# Mutating a minibinder against cobalt-precorrin-5A hydrolase

The target was cobalt-precorrin-5A hydrolase from Burkholderiaceae, an enzyme of vitamin B12 biosynthesis. Its site combined a largely nonpolar helical surface with neighboring loops and a proline-rich tail.

Target sequence: MKRLAVGIGCRRGASVEQIDAAVRDALRPHSIDEVRAVATIDIKANEPGIVEFCARYALPLHTFSREQIAAVAIAARTTPSAAVRAHLGVDGVCEPCALLAAPDGRLVIPKHTFNGVAVALADTVAPATVAHVPPLPHQQDPQ

Starting binder, 87 residues: MTQEERDARRMRQIRRAARILRRLAKEELRRRPSEDAELILEFLQVLLKIIRKGAPVEVVDRLFRILQRAFAGSPVFQDLWREFAQE

The predicted pose of the binder on its target:
């Protein structure tokens, strides 16, 4: 089942081979067939290695602004899980992007760096036993 | 109700919640130091900036849900949420 979101951070000019190797290394117990989407920062929407990687595996590319990434980085600093609370650097994009692409999900592979490419994996499907958030106290329009 | 009307209503709900929670987080910080209240305030300031810049409701909703999940276990957040819900 395709359920993983892949967040990618890389330097300008990273090749598709560098990105492919980093993603496969981070996936190791999982298969590329389990990936449903790739995410990165908006200024890299046209980064050739990322675009070619997405085309190679027929994966949609989602991009997020610096502000969206910053908001998730703030939130991640208070998450109780040690794996998620492991340092989310202010210049790190792969973990926030994976989480933004998996809004109800969680990180399953934290930041993994291979040959200058950073990769993180989030599961887009929440486990049934995970505590959910309360809805906004709304629908108070019906008086 | 049209999709546009649903989106506008959802955006108003989130903006209202974010503004109230921001105010409550500021009030909490005036009373006592709290790392959670500082992070909640910082997040809400960024979220309100994103809203002012015209982000679509899907993005705003996603970020608000991330806030709720991140602080779901925070007693400070639970208290702020309870106060917000009473307004």
């Amino acid at each position: 089942m395709k359920r993983l979101a892949v967040g990618i951070g890389c330097r300008r000019g990273a090749s598709v081979e560098q990105i492919d190797a980093a993603v496969r290394d981070a996936l190791r117990p999982h298969s590329i067939d389990e990936v449903r989407a790739v995410a990165t920062i908006d200024i890299k929407a046209n980064e050739p290695g990322i675009v070619e990687f997405c085309a190679r595996y027929a994966l949609p590319l989602h991009t997020f602004s610096r502000e969206q990434i910053a908001a998730v980085a703030i939130a991640a600093r208070t998450t109780p899980s040690a794996a998620v609370r492991a340092h989310l650097g202010v210049d790190g994009v792969c973990e926030p992007c994976a989480l933004l692409a998996a809004p109800d999900g969680r990180l399953v592979i934290p930041k993994h760096t291979f040959n200058g490419v950073a990769v993180a994996l989030a599961d887009t499907v929440a486990p049934a036993t995970v505590a959910h958030v309360p809805p906004l106290p709304h629908q108070q329009d019906p008086q | 109700m049209t999709q546009e009307e649903r989106d506008a209503r959802r955006m108003r709900q989130i903006r209202r919640a974010a503004r109230i929670l921001r105010r409550l987080a500021k009030e909490e910080l005036r009373r006592r130091p709290s790392e959670d209240a500082e992070l909640i305030l910082e997040f809400l300031q960024v979220l309100l900036k994103i809203i002012r810049k015209g982000a679509p409701v899907e993005v705003v909703d996603r970020l608000f849900r991330i806030l709720q999940r991140a602080f779901a276990g925070s007693p400070v957040f639970q208290d702020l949420w309870r106060e917000f819900a009473q307004e």

All structures and effects on binding described here were computed by a predictive model, and none was measured.

At the start, the binder's helix 2 lay against the target helix carrying E67, A71, I74 and A75. Helix 3 reached target L100, P103, D104 and V133, while helix 4 met L136 and P137 in the target's tail. A script chose the mutations, building each candidate on the current lead, the best design up to that point.

## F43->I

The F43->I candidate's predicted affinity sank far below that of the starting design, which remained the lead. In helix 2, F43 had rested against target A71, I74 and A75. With isoleucine, the model could not place the binder reliably. A broad aromatic ring may cover this nonpolar patch better than a shorter, branched side chain.

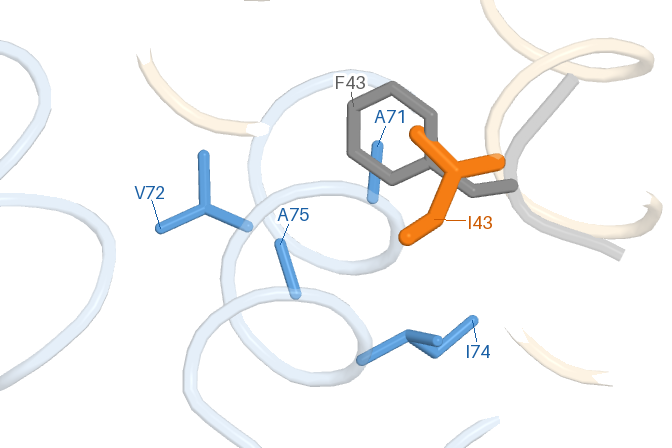
F43->I beside target A71, V72, I74 and A75, with the old side chain gray, the new one orange and target residues blue. Dashes in these pictures mark polar contacts in a single prediction; the text counts only contacts that most of the models share.

## Q13->D + F64->H

This candidate's modelled engagement with the target faded, and it was dropped. In helix 1, Q13 had grazed target L136 and H138, whereas aspartate grazed only H138. In helix 3, histidine gave up the contact F64 had made with target L136. The binder shifted, and its Q68 lost a hydrogen bond to the backbone of target P134. A more polar ring may suit leucine poorly, although neither mutation was tested alone.

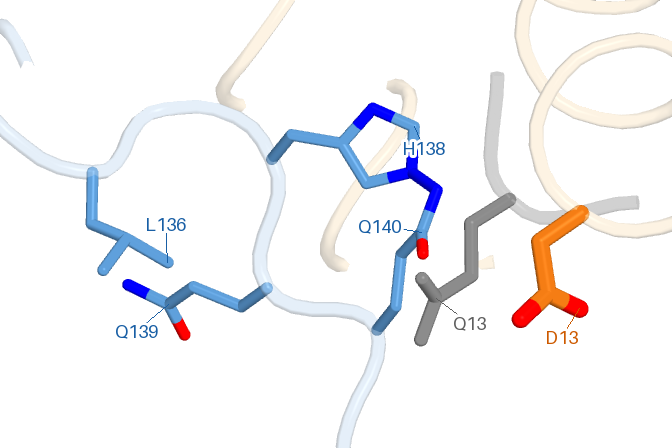
Q13->D with target L136, H138, Q139 and Q140.

## Q13->K + F64->V

With Q13->K + F64->V included, the binder was expected to track the current lead closely, and the pair was not kept. Lysine reached target Q139, and valine preserved the contact with target L136, although binder F84 lost its own. Nonpolar character may therefore matter more than a ring at binder position 64.

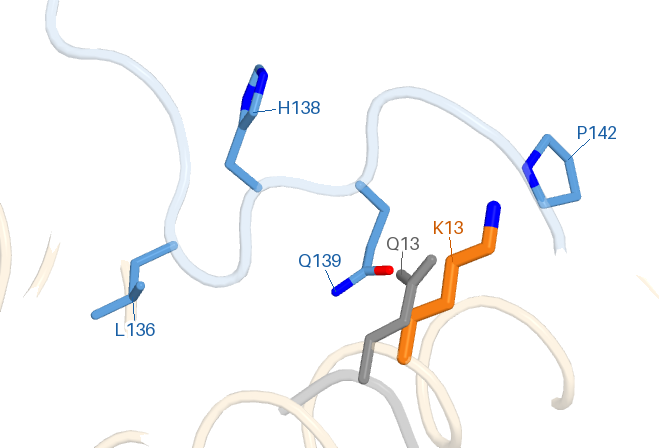
Q13->K with target L136, H138, Q139 and P142.

## E42->A + R62->N

The predicted binding outlook for this pair was positive, and it became the current lead. Alanine in helix 2 still touched target I74, and asparagine in helix 3 still touched target P103. Both mutations replaced a long, charged side chain with a smaller, neutral one, but the unchanged partners did not explain the gain.

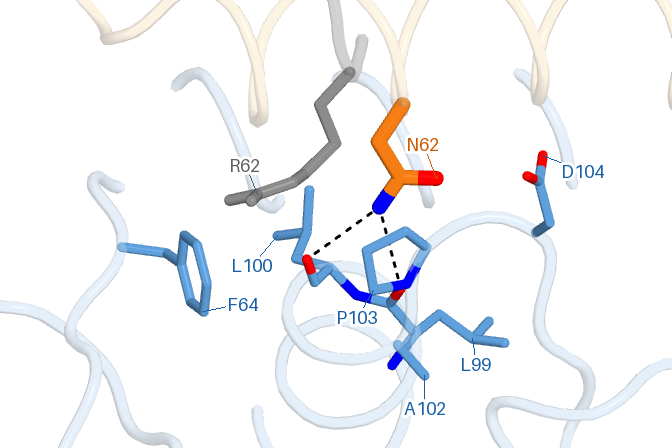
R62->N with target F64, L99, L100, A102, P103 and D104.

## F43->M + R69->Y

For this candidate, computed binding deteriorated sharply, so the lead stood. Binder F43 had covered target A71, I74 and A75, and R69 in helix 3 had formed a salt bridge with target D104. No trustworthy arrangement emerged after mutation. Losing the rigid ring at position 43, the charge at 69, or both could have been responsible.

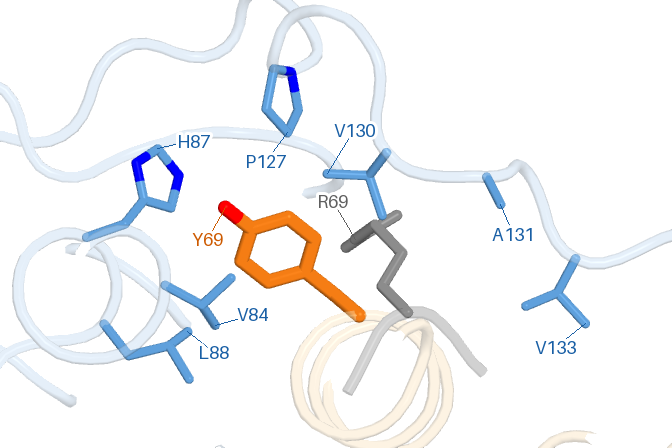
R69->Y with target V84, H87, L88, V130 and V133.

## R19->E + A85->F

Predicted affinity stayed level with the current lead, which was retained. Position 19 in helix 1 made no lasting target contact with either charge. In helix 4, phenylalanine settled against target P137, which alanine had only brushed. Aromatic rings often stack well on proline, but here the added contact brought no evident benefit.

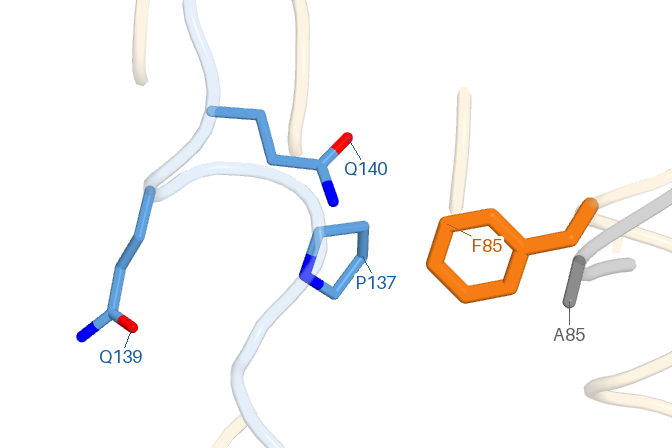
A85->F with target P137, Q139 and Q140.

## V46->I

Modelled engagement remained steady with V46->I, and valine was kept. In helix 2, valine had touched target E67 and A71, whereas isoleucine touched only E67. The position apparently tolerated an extra carbon without profiting from it.

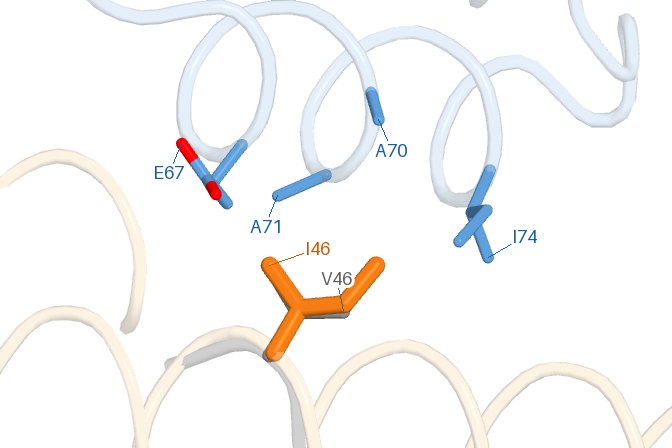
V46->I with target E67, A70, A71 and I74.

## A17->T + F43->I

Carrying this pair, the binder was predicted to underperform the current lead by a wide margin, and it was discarded. Threonine in helix 1 skimmed target L136, as alanine had. Isoleucine kept phenylalanine's partners, target A71, I74 and A75, while contacts elsewhere came and went, with binder I50 leaving target E67 and binder V59 leaving target Q68. Its earlier result alone made F43->I the likelier cause: touching the same residues need not mean fitting them equally well.

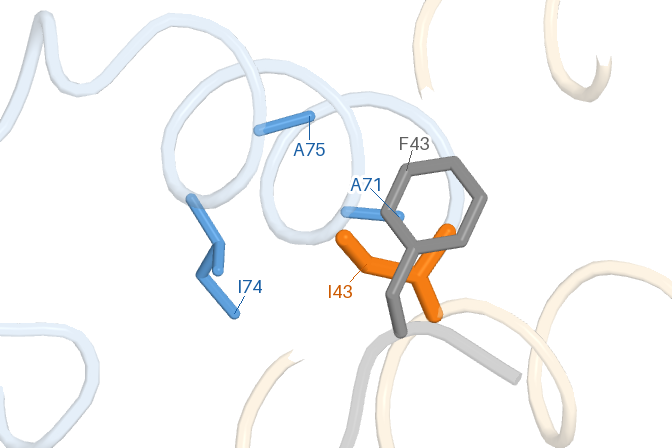
F43->I with target A71, I74 and A75.

## A85->R

The computed binding outlook for A85->R was favorable, and this candidate became the current lead. Arginine in helix 4 lay against target P137, which alanine had scarcely reached. Phenylalanine had also made that contact, alongside R19->E, without a gain, so contact alone seemed insufficient. Arginine's flexibility or charge may have helped, although it showed no salt bridge to the target.

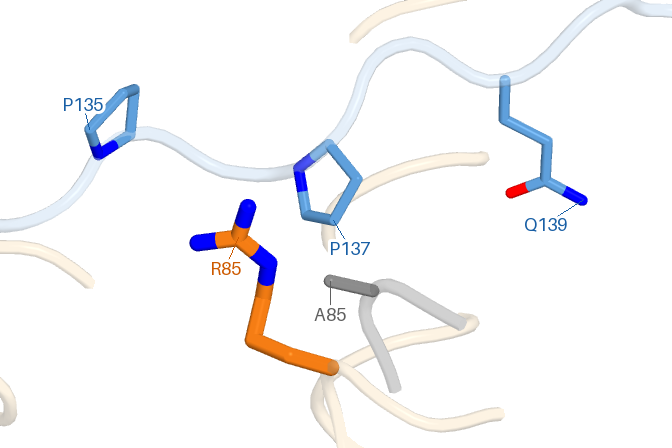
A85->R with target P135, P137 and Q139.

## A42->E + F71->A

For this pair, predicted binding improved, and both mutations were carried forward. Position 42 regained its original glutamate and still touched target I74. In helix 3, F71 had leaned on target R77, whereas alanine only grazed target T78.

Binder L39 moved from target I74 and P80 to T78, binder V59 gained target F64, and binder L67 gained target A75, while binder V46 loosened from target A71. Removing the bulky ring may have let the helices settle differently, but the mutations' contributions were not separated.

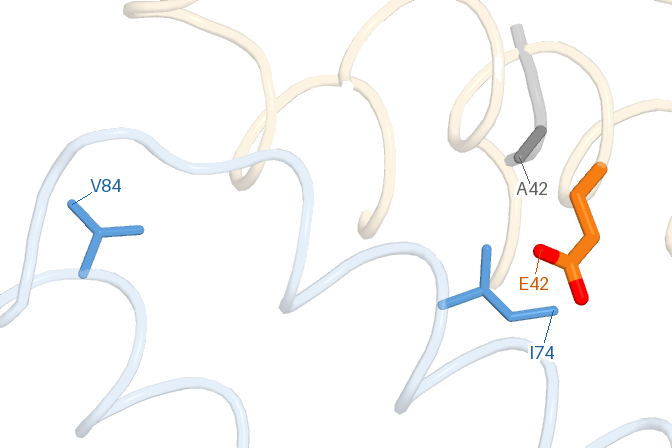
A42->E with target I74 and V84.

## R10->G + L39->E

This candidate's expected affinity roughly matched the current lead's, and it was set aside. Glycine in helix 1 lost arginine's contact with target H138. In helix 2, L39 had touched target R77 and T78; glutamate kept only R77 and formed a salt bridge with it, as did binder E42. The new charge pairs may have offset lost packing, including that of binder I14 on target L136.

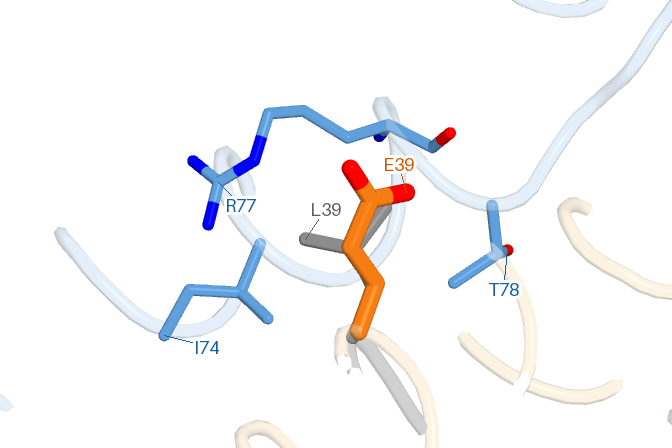
L39->E with target I74, R77 and T78.

## E35->A + R69->V

Computed engagement held steady, leaving the lead unchanged. Alanine in helix 2 removed a salt bridge to target R77. Valine kept R69's contact with target V133 but lost its hydrogen bond to the backbone of target G105. These polar links may have been dispensable, or a new salt bridge from binder R12 to target D141 may have compensated.

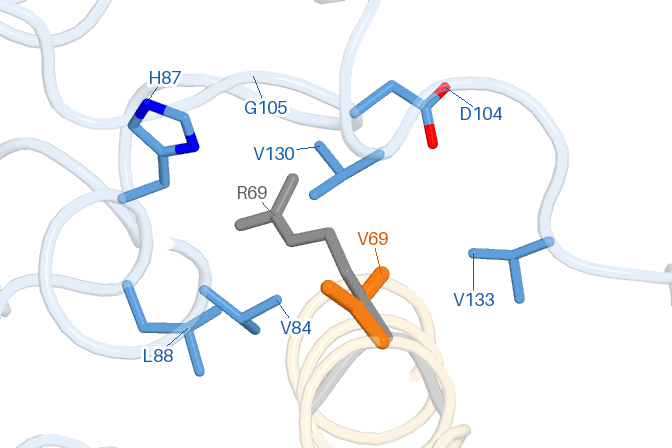
R69->V with target V84, L88, D104, G105 and V133.

## I14->D + K49->P

With these mutations, the binder was expected to fall far short of the current lead, and neither was kept. I14 in helix 1 had touched target L136, and K49 in helix 2 had formed a salt bridge with target E67. The candidate had no dependable placement. Aspartate is a poor partner for leucine, and proline both removes the charge and tends to break helices, so either could have done the damage.

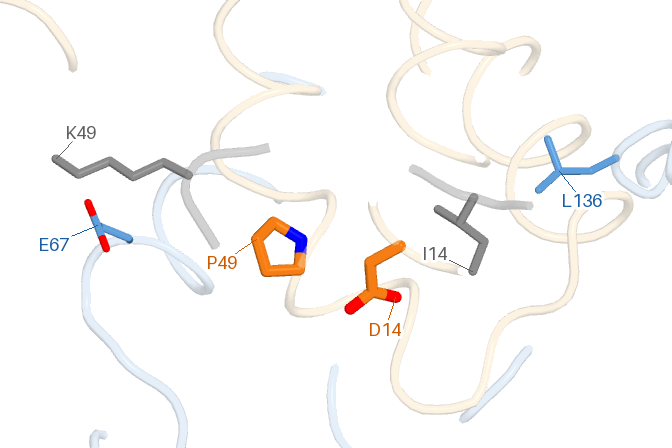
I14->D + K49->P laid onto the earlier design's pose, with target E67 and L136.

## E42->F + V59->Y

The modelled binding outlook was strongly negative, and the lead stood. Phenylalanine spread beyond target I74 to target A70, A71 and R85. In helix 3, V59 had touched target F64 and Q68; tyrosine kept the former and hydrogen-bonded to target H62. The binder shifted, pulling its I14 off target L136 and its L39 off target R77 and T78. The larger rings probably won local contacts at the expense of overall fit.

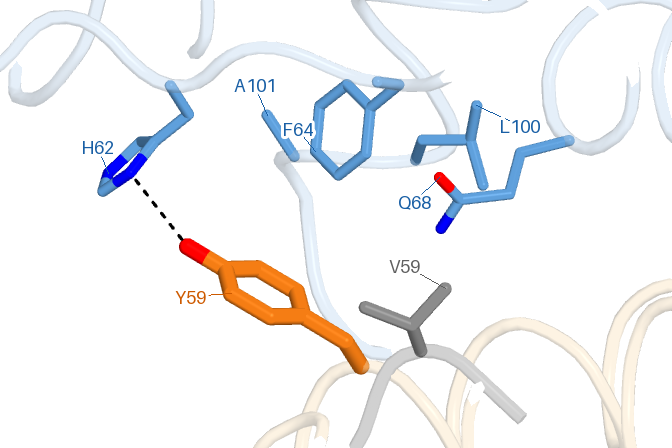
V59->Y with target H62, F64, Q68, L100 and A101.

## L39->I

For L39->I, predicted binding persisted essentially unchanged, and leucine stayed. Isoleucine kept target R77 and T78 and added I74. Nearby, the backbone hydrogen bond from binder A70 switched from target T79 to T78. As with glutamate earlier, position 39 seemed to accommodate a different side chain through small rearrangements.

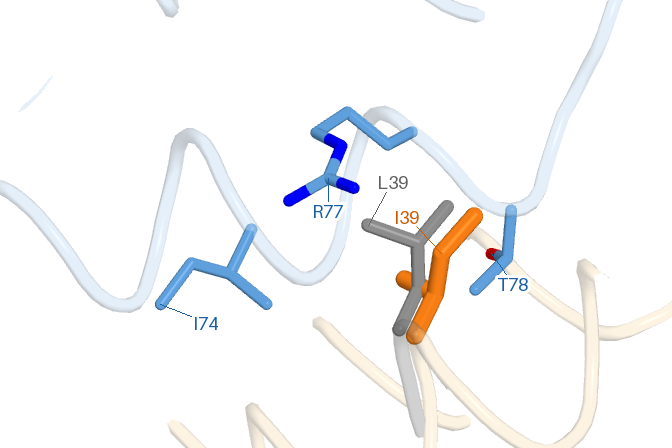
L39->I with target I74, R77 and T78.

## V46->R + N62->R

This candidate's predicted affinity fell below the current lead's, and it was rejected. V46 had lightly touched target E67, A71 and I74, whereas arginine pressed against I74. N62 had hydrogen-bonded to the backbone of target L99 and L100; arginine kept only the L100 bond while resting on target L100 and P103. Binder F43 lost target I74, and binder K49 lost its salt bridge to target E67. Crowding by the long side chains was plausible, though neither could be blamed alone.

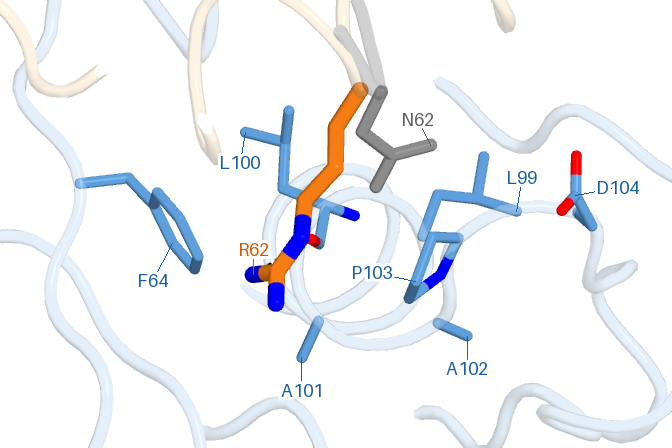
N62->R with target F64, L99, L100, P103 and D104.

## The resulting design

The best design was the lead established by A42->E + F71->A. Because position 42 had reverted, it differed from the start by R62->N + F71->A + A85->R, and its predicted binding was far better, with a confidently modelled interface.

Final sequence: MTQEERDARRMRQIRRAARILRRLAKEELRRRPSEDAELILEFLQVLLKIIRKGAPVEVVDNLFRILQRAAAGSPVFQDLWREFRQE

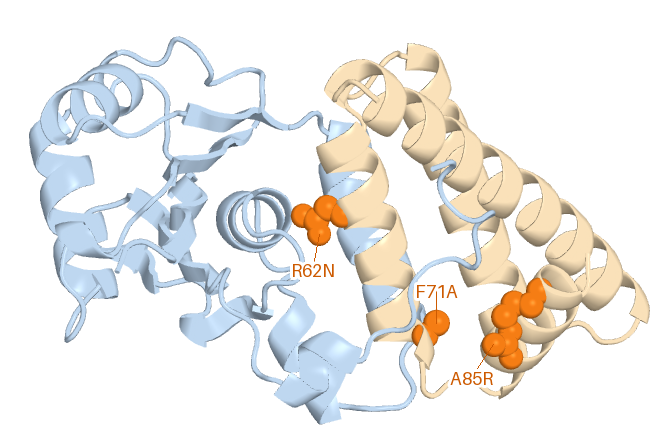
The whole final complex, with the target pale blue, the binder pale orange and side chains that differ from the start as orange spheres.

## What this target wanted from a binder

The predictions favored a nonpolar core, most clearly binder F43 against target A71, I74 and A75, supported by binder L63 and I66 on target L100 and L99. At the tail, they favored nonpolar side chains at binder positions 14, 64 and 81 around target L136. Arginine at binder position 85, beside target P137, gave the only improvement traced to a single mutation.

Around this core, the best model paired binder K49 and K53 with target E67, and binder R65 with target D104. It placed a compact hydrogen-bonding asparagine at binder position 62, near the backbone of target L99 and L100, and a small alanine at binder position 71, although each had arrived with another mutation.

The predictions argued against replacing binder F43 and, less certainly because the evidence came from pairs, against polar residues facing target L136, proline within helix 2, large rings at binder positions 42 and 59, and arginines at 46 and 62. Overall, they favored preserving the fit of the helices over simply adding contacts.